# Substitutions in a minibinder against a Gemmatimonadota phosphatase

The target comes from a Gemmatimonadota bacterium protein annotated as a DSP-PTPase phosphatase fused to an NAD+ kinase domain; the sequence may cover just one domain.

Target sequence: MSLLESIQGATNAALPLPWLATAGQPSAEMFTAAKASGVTAVIDLRDPMEPRSFDEAATLAELGIEYVNIPVNSGALSTELLERILAAVRAHADTPTILHCASANRVGGALIPYFIIDKGMDEQAAIDAAMAVGLRSAELMEWGLAYARAHG

Starting minibinder, 64 residues: MIIKIKMKDIIKILKDEDMSLYKDESEEEQKKIRAHLRFKYHQYRYEHGPIPEDNDDEVTVEVN

The site comprises two helical stretches, Glu123 to Ala132 and Ala138 to Arg149, and the loop between them. Nonpolar Ile127, Met131, Ala138 and Met141 lie among charged Glu123, Asp128, Glu142 and Arg149. The binder meets them with its second helix. Below, positions 35 to 46 belong to the binder and those from 123 upward to the target.

Structures and outcomes are computed rather than measured, with each effect read from a comparison of modelled interfaces. Each candidate is built on and compared with the working design, the best so far.

## Ala35Tyr/Phe39Ile/Tyr46Ile

Predicted affinity decreases sharply with Ala35Tyr/Phe39Ile/Tyr46Ile. In the starting design, Ala35 touches the target's Glu142, Phe39 covers Met131, Met141 and the stretch from Arg136 to Ala138, and Tyr46 rests against Asp128, Met131 and Ala132. The candidate has no reliable placement, and the three substitutions cannot be judged separately.

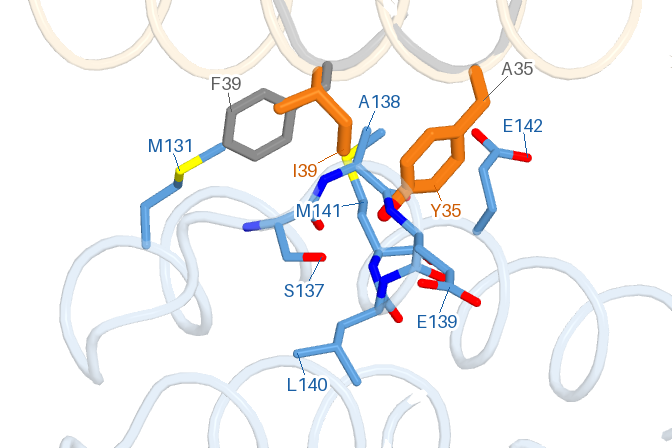
Phe39Ile and Ala35Tyr overlaid on the earlier pose near Met131, Ala138 and Glu142, with old side chains gray, new ones orange and target residues blue. Throughout, dashed lines are the polar contacts of just the one model drawn; the description keeps to bonds found in a majority of the models.

## Phe39Asn

Phe39Asn is predicted to bind far worse, and the model no longer settles on a bound arrangement. A small polar amide probably cannot replace the ring's broad nonpolar contact with the target's two methionines.

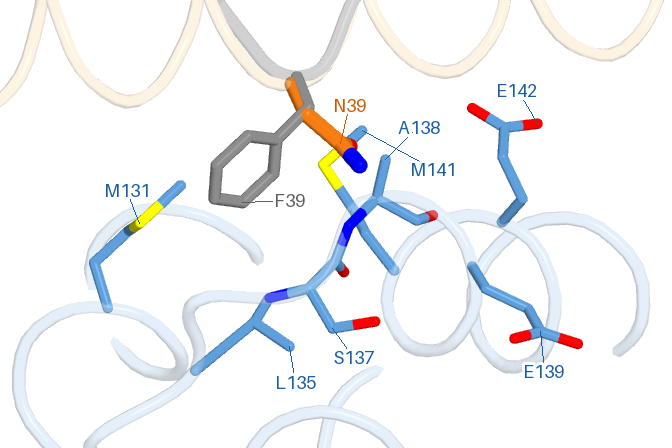
Phe39Asn overlaid on the earlier pose, near Met131, Ala138 and Met141.

## Phe39Gln

Phe39Gln also underperforms heavily in silico, again without a dependable pose. An extra methylene does not rescue the amide, which suggests that polarity, more than reach, is the difficulty between Met131 and Met141.

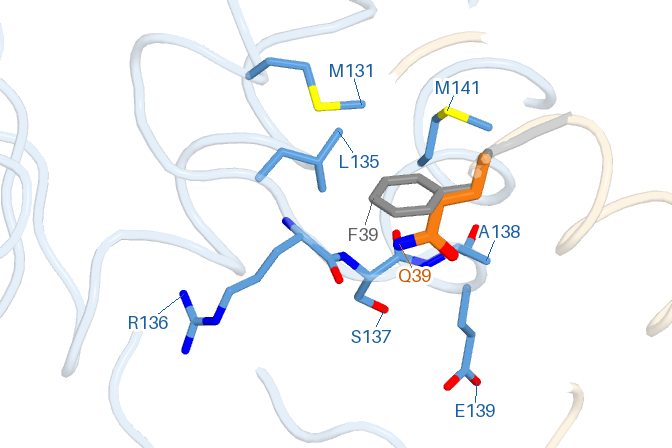
Phe39Gln overlaid on the earlier pose, near Met131, Arg136 and Met141.

## Tyr46Asn

With Tyr46Asn, predicted binding is reduced. Tyrosine lies against the target's Asp128, Met131 and Ala132, whereas the shorter asparagine only grazes the first two. The binder's His42 also trades contact with Met141 for Gln124. Losing the ring's surface is the likely cost.

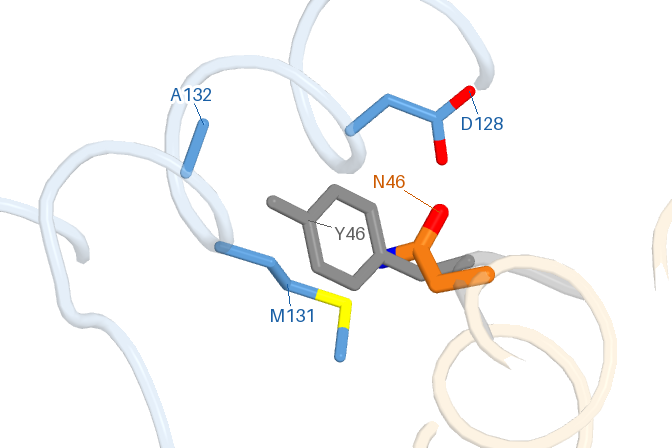
Tyr46Asn beside Asp128, Met131 and Ala132.

## Arg38Lys

Arg38Lys leaves predicted binding essentially unchanged. The salt bridge moves from the target's Glu142 to Glu123, while contact with Met141 and proximity to the like-charged Arg149 persist. The binder's His42 loses its contact with Met141. One ion pair apparently compensates for the other, and the starting sequence remains the working design.

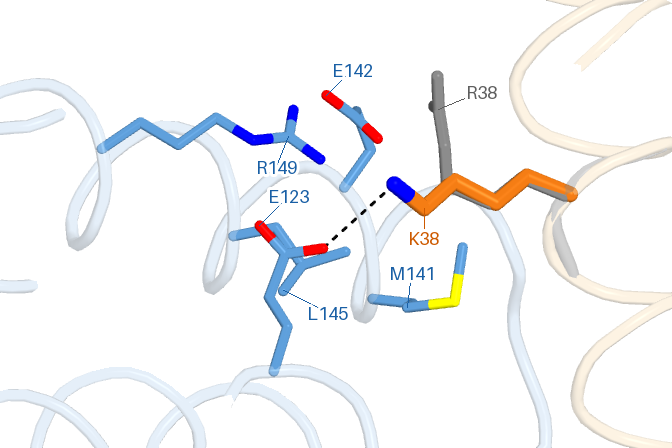
Arg38Lys among Glu123, Met141, Glu142 and Arg149.

## Gln43Arg

Predicted affinity increases with Gln43Arg. Glutamine hardly reaches the target's Met131, but arginine lies against it. The longer side chain plausibly helps by covering more of this nonpolar residue. The candidate becomes the working design.

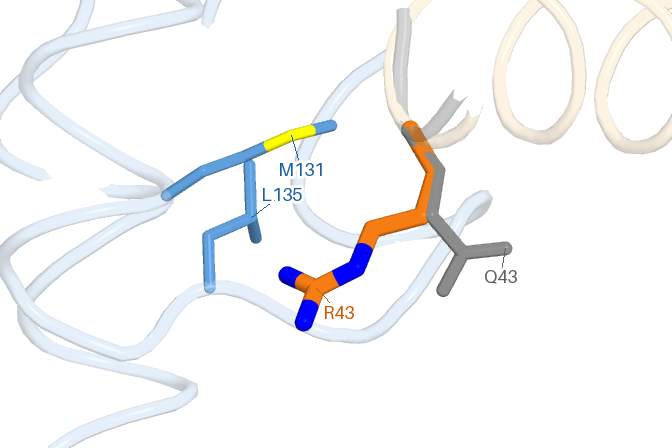
Gln43Arg beside Met131 and Leu135.

## Arg38Lys/Phe39Leu/His42Phe

Arg38Lys/Phe39Leu/His42Phe outperforms the working design in silico. Lys38 again pairs with the target's Glu123 instead of Glu142. Leu39 retains the phenylalanine's contacts except Leu135. Where His42 touched Ile127 and Met141, Phe42 spans Gln124, Ile127, Asp128 and Met131.

The binder's Arg43 now hydrogen-bonds to the backbone of Met131 and Leu135, while Tyr46 loses contact with Asp128. Wider packing and these new bonds may explain the gain, but this comparison cannot apportion credit. All three substitutions are carried forward.

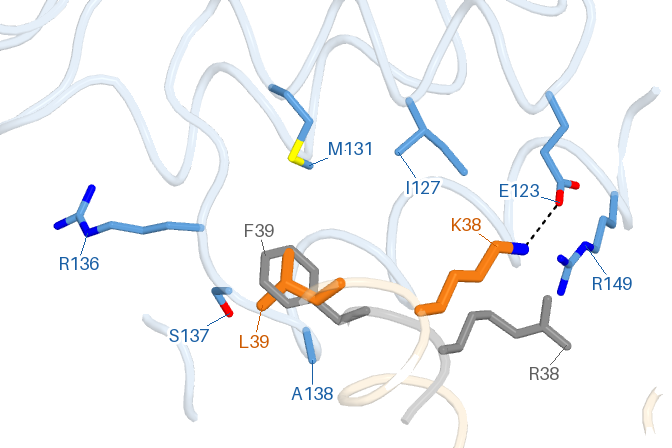
Phe39Leu and Arg38Lys near Glu123, Met131, Ala138 and Arg149.

## Phe42His

The reversion Phe42His is far inferior by the score. Histidine keeps the target's Gln124 and Ile127 but loses Asp128 and Met131, and the binder's Arg43 gives up its backbone bond to Met131. This isolates Phe42 as important alongside Lys38 and Leu39, probably because its larger, nonpolar ring covers the target helix more fully.

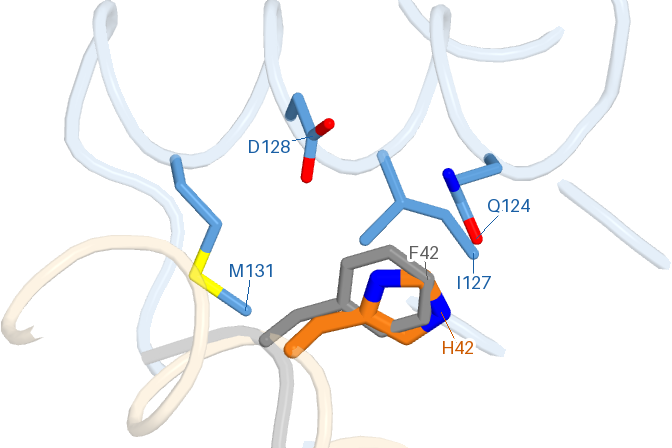
Phe42His against Gln124, Ile127, Asp128 and Met131.

## Phe42Trp

Predicted affinity falls steeply with Phe42Trp. Despite its size, tryptophan touches only Gln124 and Ile127. The binder's Leu39 loses contact with Met131, Arg43 loses its backbone bond to that residue, and Arg45 loses the salt bridge it makes with Asp128 in the working design. A new Lys38 pairing with Glu142 does not compensate. The bulky ring seems to unseat its neighbours.

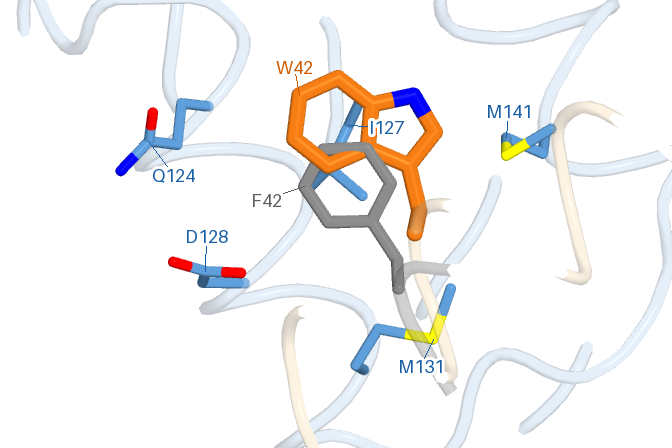
Phe42Trp near Gln124, Ile127, Asp128 and Met131.

## Leu39Glu/Phe42Trp/Arg45Tyr

Leu39Glu/Phe42Trp/Arg45Tyr is predicted to bind much worse, and its placement is uncertain. It introduces a charge where leucine met the target's methionines and removes the cation that paired with Asp128. Both could hurt, although Phe42Trp is already costly alone.

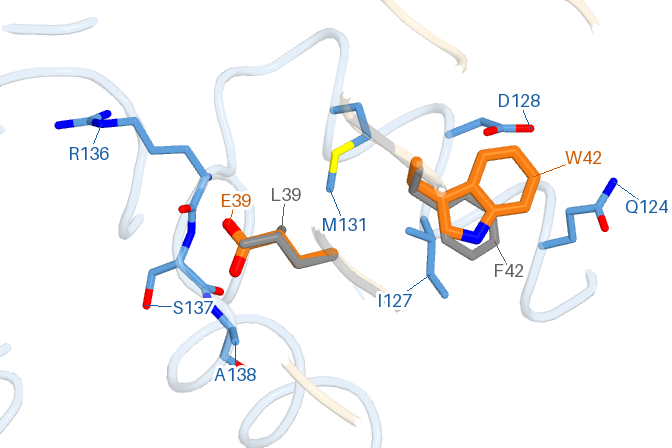
Phe42Trp and Leu39Glu overlaid on the earlier pose, near Ile127, Met131 and Ala138.

## Leu39Met/Phe42Met/Tyr46Lys

Predicted binding is greatly reduced by Leu39Met/Phe42Met/Tyr46Lys. Met39 gains the target's Leu135 but loses Met131, Arg136 and Ser137. Met42 no longer reaches Asp128, and Lys46 misses Ala132. The binder's Arg43 loses both backbone bonds and its packing against Met131. Together, these flexible side chains appear to fit the site less snugly.

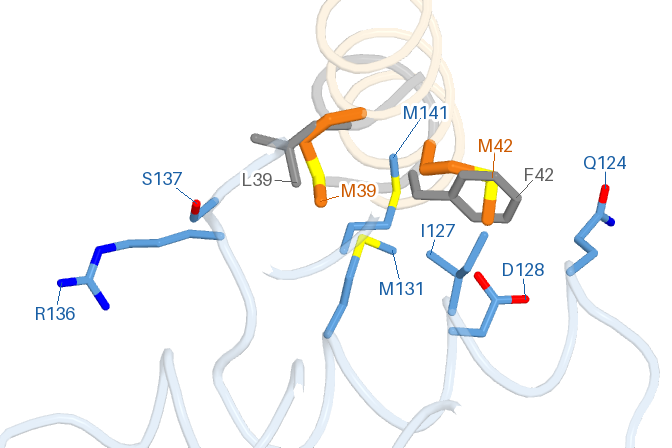
Leu39Met and Phe42Met near Ile127, Met131 and Met141.

## Leu39Tyr/Phe42Leu/Arg45Gln

Leu39Tyr/Phe42Leu/Arg45Gln underperforms by a wide margin in silico, leaving no trustworthy pose. It adds bulk and a hydroxyl beside the target's loop, removes the ring over Ile127 and neutralises the partner of Asp128. Any of these could contribute.

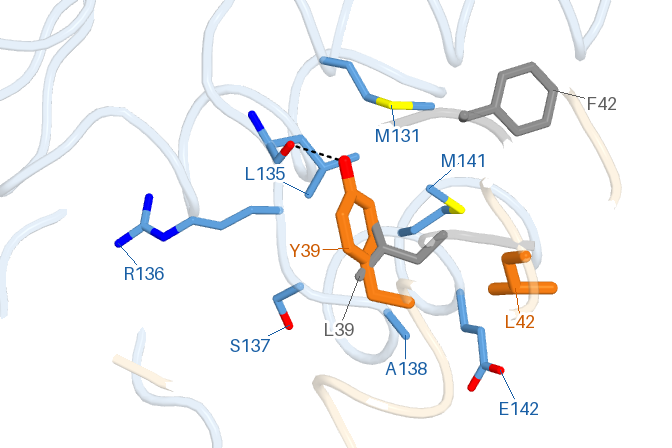
Leu39Tyr and Phe42Leu with Met131, Arg136, Ala138 and Met141.

## Lys38Ile/Phe42Trp/Arg45Glu

With Lys38Ile/Phe42Trp/Arg45Glu, predicted affinity decreases greatly, and no convincing complex emerges. Isoleucine cannot pair with the target's Glu123, and glutamate would bring a like charge toward Asp128. With tryptophan also present, the cost of the charge changes is unresolved.

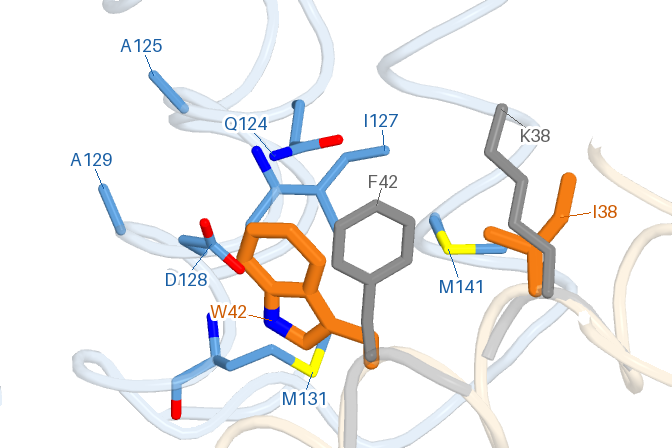
Phe42Trp and Lys38Ile overlaid on the earlier pose, near Ile127, Asp128 and Met141.

## Arg45Leu

Arg45Leu alone is predicted to bind far worse, with no well-defined pose. Arginine touches the target's Gln124 and forms a salt bridge with Asp128. Leucine offers only nonpolar surface to this polar patch, so the missing charge is a plausible cause.

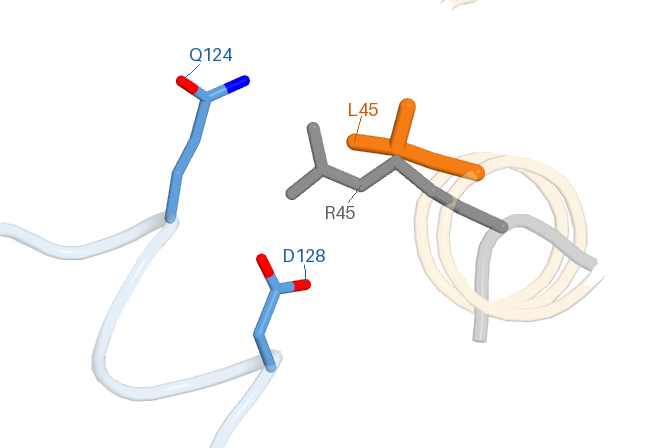
Arg45Leu with Gln124 and Asp128.

## Phe42Leu

By the score, Phe42Leu is markedly inferior, and the model cannot place it with confidence. Leucine is nonpolar but lacks the flat face that phenylalanine lays across Gln124, Ile127, Asp128 and Met131. Considering histidine and tryptophan too, this position appears to need a particular shape as well as hydrophobicity.

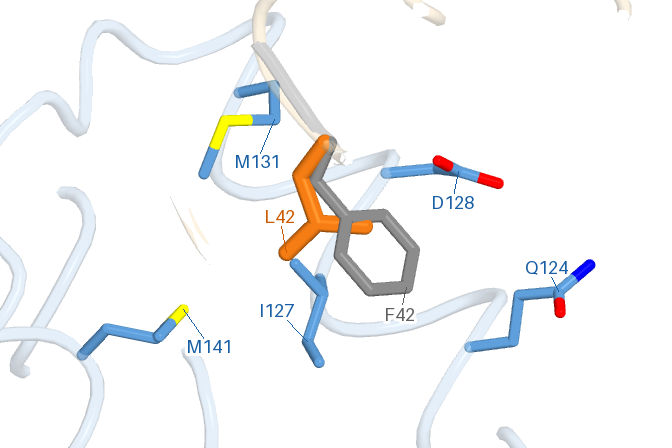
Phe42Leu overlaid on the earlier pose, near Gln124, Ile127, Asp128 and Met131.

## Arg45Lys

Predicted binding is improved by Arg45Lys. Lysine preserves the salt bridge with the target's Asp128 and drops the contact with Gln124. This fits a need for positive charge here, though the contacts do not explain lysine's advantage over arginine. The substitution is kept.

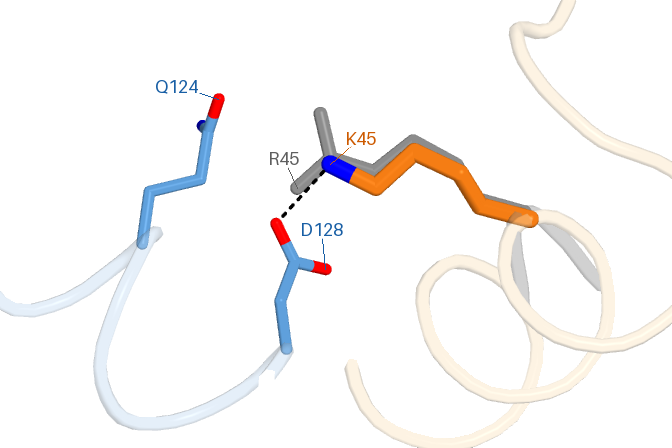
Arg45Lys beside Gln124 and Asp128.

## The resulting design

The best design overall carries Arg38Lys/Phe39Leu/His42Phe/Gln43Arg/Arg45Lys. It is predicted to bind far better than the starting design, with a confidently modelled interface.

Final sequence: MIIKIKMKDIIKILKDEDMSLYKDESEEEQKKIRAHLKLKYFRYKYEHGPIPEDNDDEVTVEVN

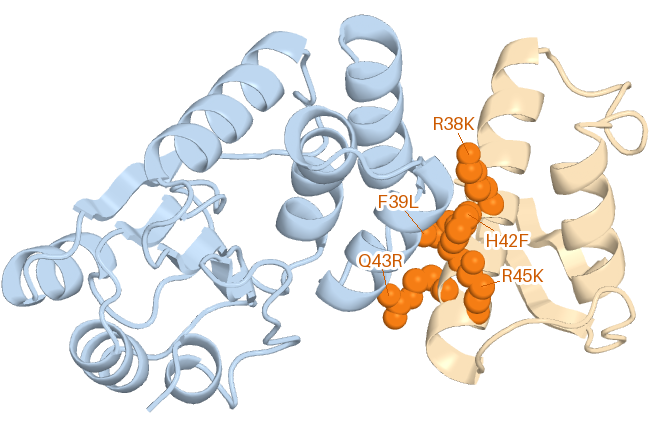
The final complex, with the target pale blue, the binder pale orange and side chains that differ from the start as orange spheres.

## What this target wants from a binder

The predictions favor a helix that surrounds the target's Met131 with binder positions 39, 42, 43 and 46. Position 39 suits a nonpolar side chain between Met131 and Met141; leucine serves in the final design, though it is never compared alone with phenylalanine. Position 42 prefers phenylalanine, lying across Ile127 and Met131. Arginine at 43 covers Met131 and bonds to its backbone and that of Leu135, while tyrosine at 46 extends the packing to Ala132.

Around this core, the predictions favor cations facing the target's acidic residues: lysine at 45 for Asp128, and lysine or arginine at 38 for Glu123 or Glu142. They argue against polar amides at 39, against histidine, leucine or tryptophan at 42 in the final setting, against shortening 46 to asparagine, and against replacing the charge at 45 with leucine.